# A nanobody against superoxide dismutase

The target is a superoxide dismutase from Aeromonadales, an enzyme that converts superoxide to oxygen and hydrogen peroxide. The site combines helices bearing aromatic and charged side chains with neighbouring loops.

Target sequence: MSFAITPLKFEKTAVPFLSENTFNFHHGKHFQTYIDTANKLVAGTDYEGKTLEEIITTASGPLFNNAAQAWNHAFYFNCIGTAKKEVPAKLLELINANFDSFESFAEKFIASATTNFGSGWTWLVQTGPNFLKIVNTSNAGNPMVDGFTPLLTVDVWEHAYYLDYQNRRADYLKDFVEYIDWEFVASNLK

Starting nanobody: DVQLQESGGGSVQAGGSLTLSCTASGLVSRLDAMGWYRQAPGKERELIATIFKDLFPMYKDSVQGRFIITRDNTGDNTKSTVTLQMNRLKPEDTAVYYCNTDDYRSNRSTWGQGTRVTVSS

Co-folded model of the target and the binder:
């Protein structure tokens, strides 16, 4: 069984803060390369037939890196929306309970992602039925290795935003938060 | 404290090829984007090719298919070298080419000295 690229759920021109060219490279080439490499690395091993999630929680080295990056990118692209959306009521209740307000959550999320040193990912995770947390991972890191449930991620590798923002990570993050597909994020709640 | 050493460049007739090289030294393990901007006479500096520490390249449309950027992060983690192979050069590629990297930690861009490329008709 081979892993496949997850198609974008939107036209490459439909996201107001990321260019078509960014998607041509980031989704069309970069994400595809992680998929292709993960398929190559599992072939002929005991990992054949395992899901990316199973590999992420059990493998190490290059197989982990490529499987995790493939998963992270698929998840990230699903977090991106084409229009500003309201947060569904159930998720908003949890955000308010854990962060006092949506505005406080957004500020903390942007601050965490801005100061996530180097390349990596910033996540909103569910750690229990009523508990949310913001966590950072470096490089290919993924919070499922700690038993957390990913709800939202943002890619802070420069390849995600460099064509549109260069080194202006904070500007990218402010725009990202305005266009989160909150329905997808809420659908990840357990 | 990253230092950039550029090499290559020069003059060539249209259709020819040139190779530019840029070696970053110092705290290179933290560098993500490394690449090339160019500035033609009377124009703004523009990003033309970049390659990230995961070796993934991105290109401006006007050079895609003609320019190839590669990056070697091997060795002792004290050097990173980016190479720009420029093929099928056109007179409109005439510019000063600048190697660039950003150190996000320092919020600082580091630029090479600039390498002149002249493509004659």
């Amino acid at each position: 069984m081979s892993f496949a690229i997850t198609p974008l759920k939107f036209e490459k021109t439909a996201v107001p803060f990321l260019s078509e060219n960014t998607f041509n490279f980031h989704h069309g080439k970069h994400f595809q390369t992680y998929i292709d490499t993960a398929n190559k690395l599992v072939a002929g091993t005991d990992y054949e037939g395992k899901t990316l999630e199973e590999i992420i929680t059990t493998a190490s080295g290059p197989l982990f890196n490529n499987a995790a990056q493939a998963w992270n990118h698929a998840f990230y692209f699903n977090c991106i929306g084409t229009a500003k959306k309201e947060v569904p009521a159930k998720l908003l209740e949890l955000i308010n309970a854990n962060f006092d307000s949506f505005e406080s959550f957004a500020e903390k999320f942007i601050a965490s992602a801005t100061t996530n040193f180097g390349s990596g990912w910033t996540w909103l995770v569910q750690t229990g039925p009523n508990f949310l947390k913001i966590v950072n991972t470096s490089n290919a890191g993924n919070p499922m290795v700690d038993g957390f449930t990913p709800l939202l991620t943002v890619d802070v590798w420069e390849h995600a935003y460099y064509l549109d923002y260069q080194n202006r990570r904070a500007d990218y993050l402010k725009d990202f938060v305005e266009y989160i597909d909150w329905e997808f994020v809420a659908s990840n709640l357990k | 404290d990253v230092q950039l050493q550029e090499s290559g460049g020069g003059s060539v007739q249209a259709g020819g090829s040139l190779t530019l090289s840029c070696t970053a030294s110092g705290l290179v393990s933290r560098l993500d984007a490394m690449g090339w901007y160019r500035q033609a006479p009377g124009k703004e500096r523009e990003l033309i090719a970049t390659i990230f520490k995961d070796l993934f390249p991105m290109y401006k449309d006007s050079v895609q298919g003609r320019f190839i950027i590669t990056r070697d992060n091997t060795g002792d983690n004290t050097k990173s070298t980016v190479t720009l192979q420029m093929n099928r050069l056109k007179p409109e590629d005439t510019a000063v080419y600048y190697c660039n990297t950003d150190d996000y930690r320092s919020n600082r861009s580091t630029w090479g000295q600039g390498t002149r490329v002249t493509v004659s008709s």

All structures and binding outcomes here are computed predictions, not assay results. Numbering is sequential along each chain, without an antibody scheme. Each variant makes two substitutions in the incumbent, the best binder so far, so neither alone can be credited or blamed.

## p.Asp32Tyr + p.Tyr104Val

What happens when CDR1 gains a ring and CDR3 loses one?

The pair is predicted to be neutral, so the starting design remains the incumbent. Tyr32 removes a negative charge beside target Glu158 but forfeits hydrogen bonds to that residue's backbone and Ser119. Position 104 shifts from target Arg169 to Glu158. Gains and losses may cancel.

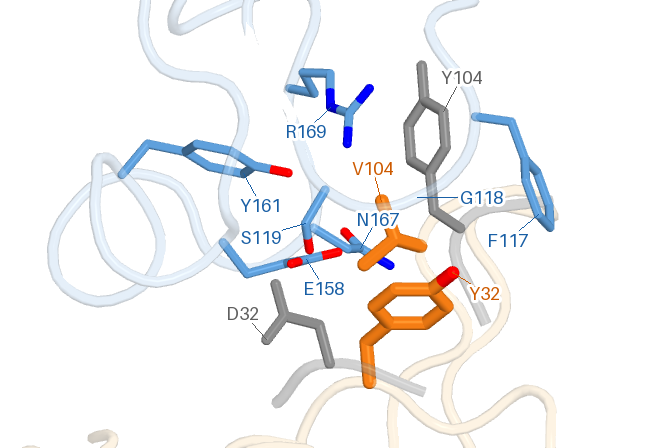
p.Asp32Tyr + p.Tyr104Val near target Ser119, Glu158 and Arg169, with old side chains gray, new ones orange and target residues blue. These views use one predicted model apiece and draw its polar contacts as dashes; the text follows the consensus of the predictions, so the two can differ.

## p.Arg30Asn + p.Asp102Glu

How do a shorter CDR1 side chain and a longer CDR3 acid fare?

Predicted affinity is lower. In the incumbent, Arg30 rests on target Phe117, and Asp102 hydrogen-bonds to target Tyr162. Glutamate retains a charge that could repel target Glu158, but the variant cannot be placed reliably, leaving the cause uncertain.

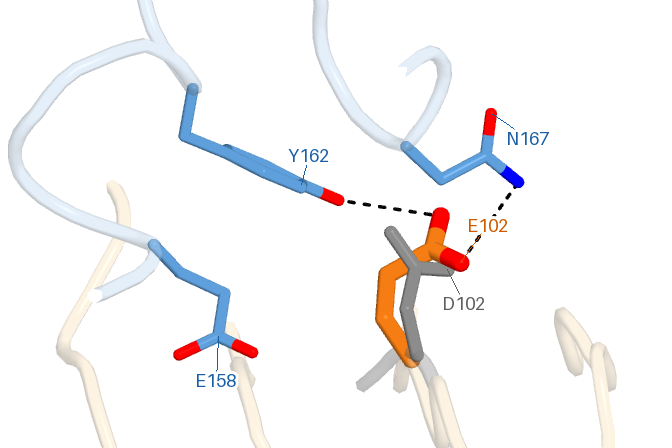
p.Asp102Glu with target Glu158, Tyr162 and Asn167.

## p.Ala33Phe + p.Phe52Leu

What if phenylalanine enters CDR1 and leaves CDR2?

The variant is predicted to bind far more weakly, with no dependable model of the complex. Ala33 and Phe52 both adjoin target Tyr162, and Phe52 also covers Glu158 and His159. Crowding at 33 and lost ring surface at 52 are plausible causes.

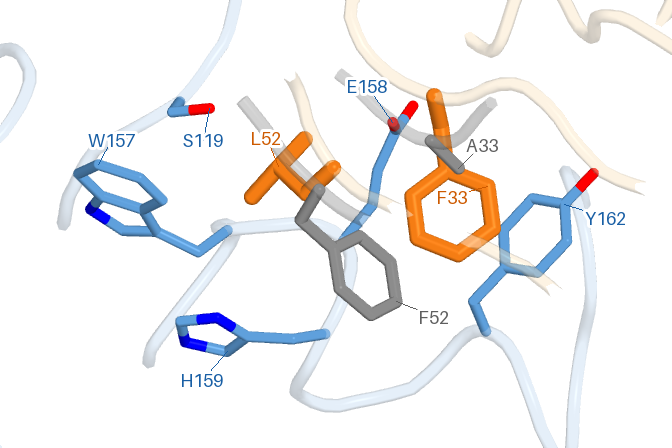
p.Ala33Phe + p.Phe52Leu with target Glu158, His159 and Tyr162.

## p.Asp54Gly + p.Phe56Ile

What does trimming two CDR2 side chains do?

It is expected to reduce affinity sharply. Glycine cannot reproduce Asp54's hydrogen bonds to target His30 and His159, and isoleucine lacks the flat ring lying against target Phe25, Lys29 and His30. The variant's own placement is uncertain.

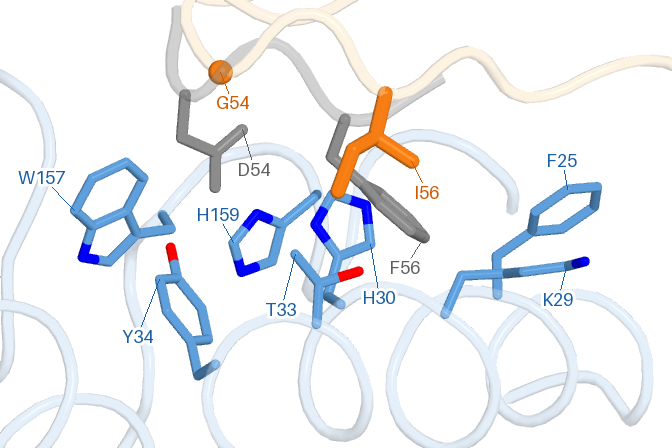
p.Asp54Gly + p.Phe56Ile with target Phe25, Lys29, His30 and His159.

## p.Arg105Trp + p.Ser109Asn

How does CDR3 respond to tryptophan and asparagine?

Predicted affinity is higher, and this variant becomes the incumbent. Trp105, like the arginine, meets target Phe117, where its broad indole probably buries more nonpolar surface. Position 109 only grazes target Asn167 before and after, while Asp102 switches its hydrogen bond from target Tyr162 to Asn167.

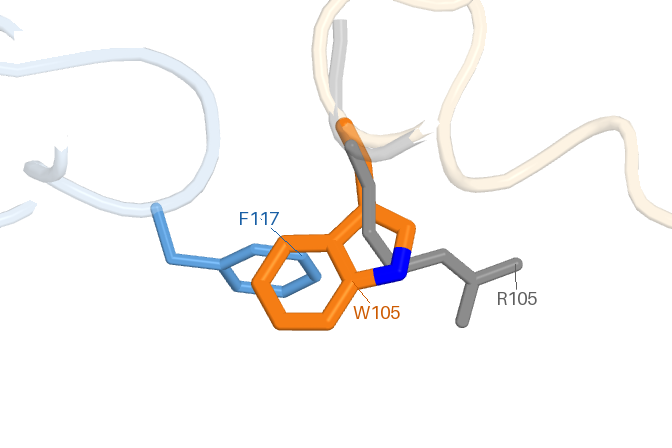
p.Arg105Trp with target Phe117.

## p.Asp54Tyr + p.Phe56Leu

What if CDR2 carries its ring at 54 instead of 56?

This is predicted to be strongly deleterious, and no trustworthy binding mode emerges. In the current incumbent, Asp54 hydrogen-bonds to target His159, and Phe56 contacts target His30, Thr33 and Tyr34. Bulky tyrosine and smaller leucine may each spoil that fit.

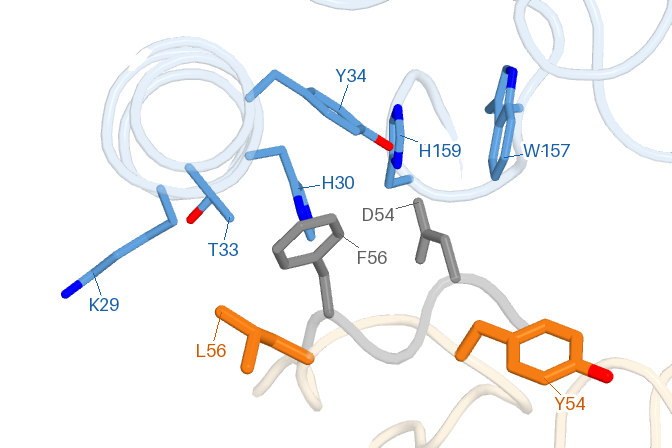
p.Asp54Tyr + p.Phe56Leu with target His30, Thr33, Tyr34 and His159.

## p.Tyr59Asp + p.Tyr104Glu

What follows when acids replace tyrosines in CDR2 and CDR3?

The pair is expected to enhance affinity and is carried forward. Asp59 loses target Phe25 but keeps the backbone hydrogen bond to Asn21. Position 104 leaves target Thr114 and Arg169 for Gly118. Framework Leu47 gains target Leu163, and Asn107 bonds to target Asn167, though the contacts do not clearly explain the improvement.

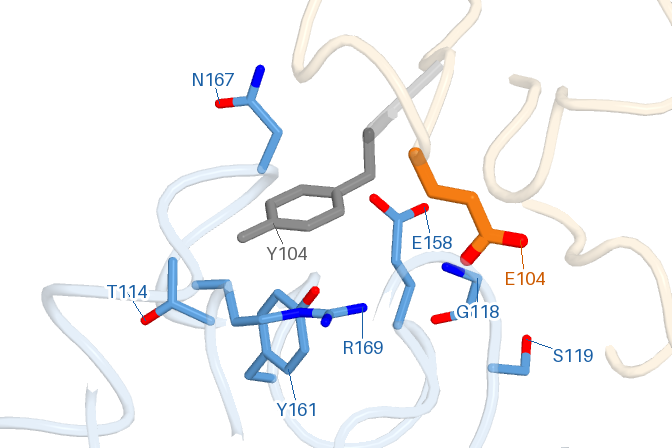
p.Tyr104Glu with target Thr114, Gly118 and Arg169.

## p.Thr50Val + p.Asp102Trp

How do nonpolar replacements in CDR2 and CDR3 fare?

The variant is predicted to bind more tightly and becomes the incumbent. Val50 keeps threonine's shape and its contact with target Tyr162. Trp102 gives up a hydrogen bond but covers target Glu158 and Asn167, probably relieving charge repulsion. Glu104 now forms a salt bridge with target Arg169 and hydrogen-bonds to Gly118's backbone.

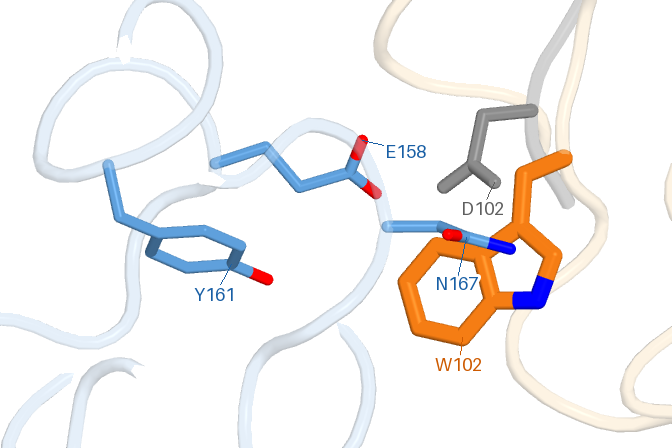
p.Asp102Trp with target Glu158, Tyr161 and Asn167.

## p.Phe52His + p.Trp102Val

What do histidine in CDR2 and valine in CDR3 bring?

They are expected to reduce affinity. His52 gains a hydrogen bond to target Glu158 but loses His159, while Val102 retains only target Asn167. Glu104 also loses its bond to target Gly118. The new polar contacts apparently cannot replace the lost packing.

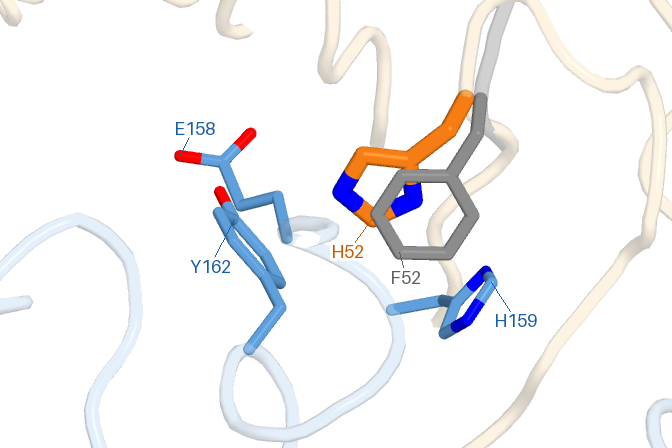
p.Phe52His with target Glu158, His159 and Tyr162.

## p.Trp102Arg + p.Glu104Gln

What happens as CDR3 becomes more positive?

Predicted affinity is much lower. Arg102 forms a salt bridge with target Glu158, but Gln104 loses the one with target Arg169, along with the bond to Gly118. Complementing one charge seems poor compensation for losing the indole and the acid.

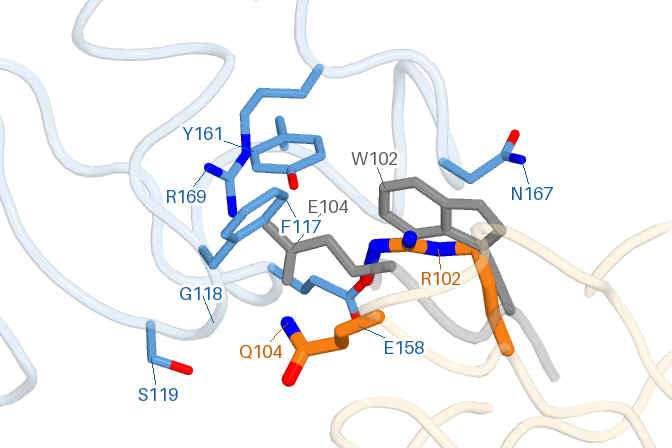
p.Trp102Arg + p.Glu104Gln with target Gly118, Glu158 and Arg169.

## p.Val50Ile + p.Trp105Phe

What comes of growing CDR2 position 50 and shrinking CDR3 position 105?

The combination is predicted to be deleterious. Phe105 keeps target Phe117 and Gly118, and Ile50 adds target Leu163. However, framework Tyr37 and CDR3 Asn100 lose their hydrogen bonds to target Tyr162, perhaps because the extra bulk disturbs that ring.

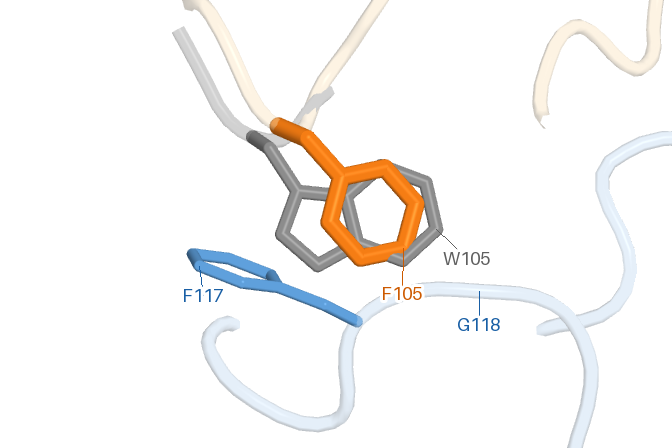
p.Trp105Phe with target Phe117 and Gly118.

## p.Gly35Asp + p.Phe56Asn

How do polar replacements in CDR1 and CDR2 behave?

The variant is predicted to bind much more weakly. Gly35 only skims target Tyr162; Asp35 hydrogen-bonds to it, while Tyr37 and Asn100 cease to. Asn56 retains target His30 but loses Phe25, Lys29 and His159, probably leaving that patch underfilled.

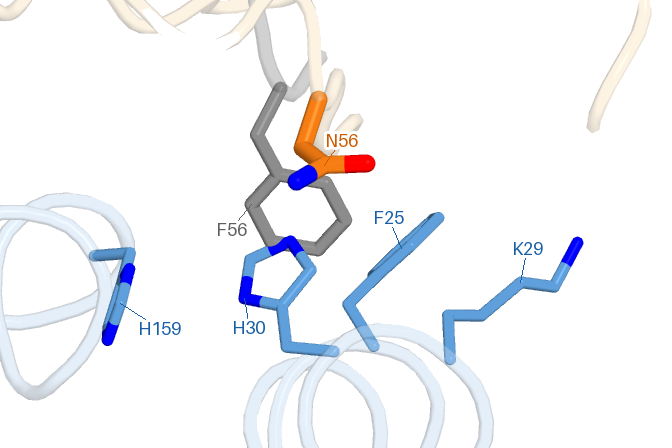
p.Phe56Asn with target Phe25, Lys29, His30 and His159.

## p.Phe52Trp + p.Asp59Val

What do a larger ring and one less charge do in CDR2?

They are expected to reduce affinity greatly. Trp52 keeps phenylalanine's partners and hydrogen-bonds to target Glu158, while Val59 preserves the backbone bond to target Asn21. Yet Tyr37 and Asn100 lose their bonds to target Tyr162, possibly through crowding.

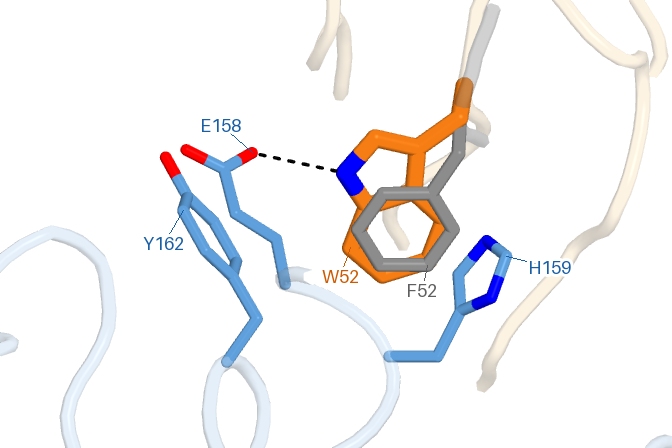
p.Phe52Trp with target Glu158, His159 and Tyr162.

## p.Ala33Pro + p.Phe56Leu

How does proline in CDR1 combine with leucine in CDR2?

Predicted affinity is far lower. Pro33 touches target Glu158 as well as Tyr162, but Leu56 abandons target Phe25, Lys29 and His159, contacting only His30 and Thr33. Distant Glu104 loses target Phe117 and Gly118, suggesting that the binder shifts.

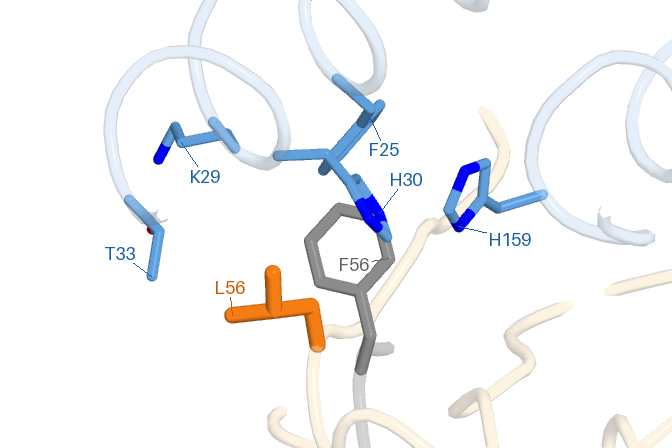
p.Phe56Leu with target Phe25, Lys29, His30, Thr33 and His159.

## p.Phe52Thr + p.Asp59Glu

What if CDR2 takes a small polar residue and a longer acid?

The variant is predicted to bind more weakly. Glu59 maintains the backbone bond to target Asn21, but Thr52 reaches only target His159, losing Glu158 and Tyr162. The bonds from Tyr37 and Asn100 to target Tyr162 vanish too, consistent with a loosened fit.

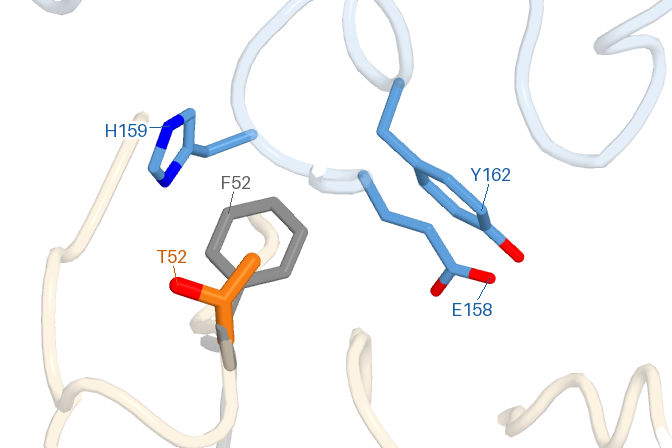
p.Phe52Thr with target Glu158, His159 and Tyr162.

## p.Ala33Ile + p.Phe56Trp

What does added nonpolar bulk do in CDR1 and CDR2?

It is predicted to be deleterious. Ile33 adds target Glu158, but framework Tyr37 and Leu47 lose their hold on target Tyr162. Despite its size, Trp56 loses target Phe25 and His159, suggesting that shape matters more than area.

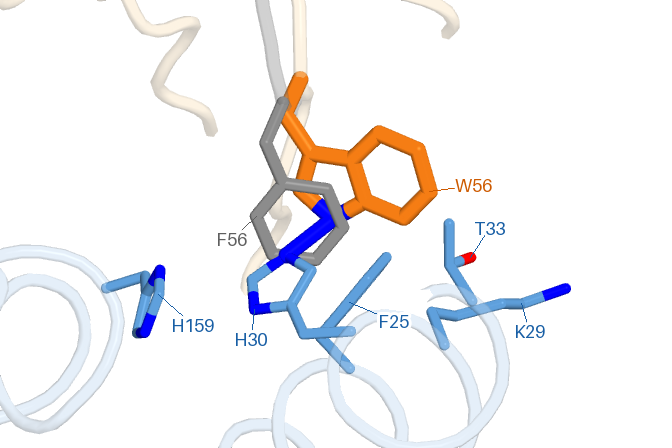
p.Phe56Trp with target Phe25, Lys29, His30 and His159.

## p.Asp32Gln + p.Ala33Lys

How does a more positive CDR1 fare?

It is expected to reduce affinity markedly. Gln32 removes the like charge beside target Glu158, and Lys33 hydrogen-bonds to target Tyr162. Meanwhile, Asn100 loses its bond to that tyrosine, and Glu104 its salt bridge with target Arg169. Lysine may be too large here.

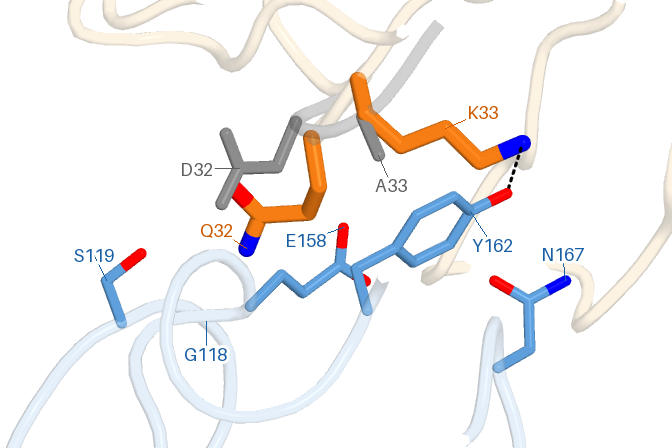
p.Asp32Gln + p.Ala33Lys with target Glu158 and Tyr162.

## p.Phe56Tyr + p.Asp59Tyr

What is the effect of two tyrosines in CDR2?

Predicted affinity is lower. Tyr59 regains target Phe25, but Tyr56 loses that residue and His159, and Tyr37's bond to target Tyr162 disappears. Even an added hydroxyl may unseat the ring at 56.

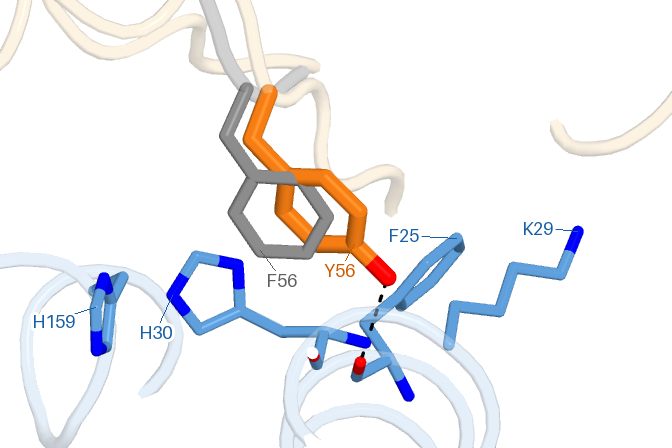
p.Phe56Tyr with target Phe25, Lys29, His30 and His159.

## The final design

The best design carries p.Thr50Val + p.Tyr59Asp + p.Asp102Trp + p.Tyr104Glu + p.Arg105Trp + p.Ser109Asn. It is predicted to bind far more tightly than the starting nanobody, with a confidently modelled interface.

Final sequence: DVQLQESGGGSVQAGGSLTLSCTASGLVSRLDAMGWYRQAPGKERELIAVIFKDLFPMDKDSVQGRFIITRDNTGDNTKSTVTLQMNRLKPEDTAVYYCNTWDEWSNRNTWGQGTRVTVSS

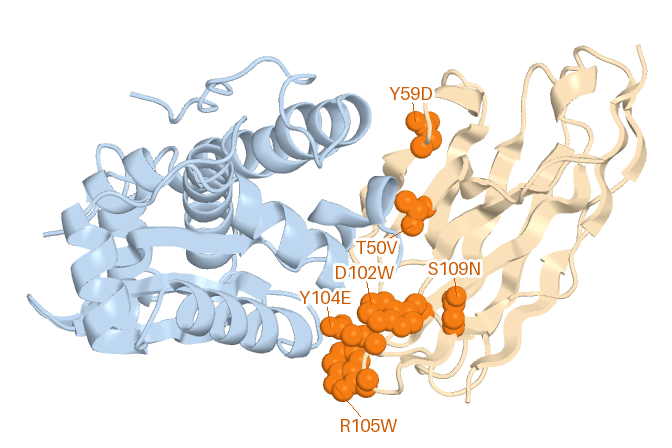
The final complex, with the target pale blue, the binder pale orange and side chains differing from the start as orange spheres.

## What this target wants

The predictions favor a snug enclosure for target Tyr162: hydrogen bonds from binder Tyr37 and Asn100, with packing from Ala33, Leu47, Val50 and Phe52. Phenylalanine also suits binder position 56, against target Phe25, Lys29, His30 and His159, with Met58 alongside. Position 59 contributes a backbone bond to target Asn21, and aspartate there accompanies the best result.

In CDR3, they favor tryptophan at 102 over target Glu158 and Asn167, glutamate at 104 facing target Arg169, and tryptophan at 105 on target Phe117.

They disfavor enlarging binder position 33, replacing Phe52, Asp54 or Phe56, and gaining a polar contact at the expense of aromatic packing or the existing bonds to target Tyr162. Since substitutions always come in pairs, each single-position preference remains an inference.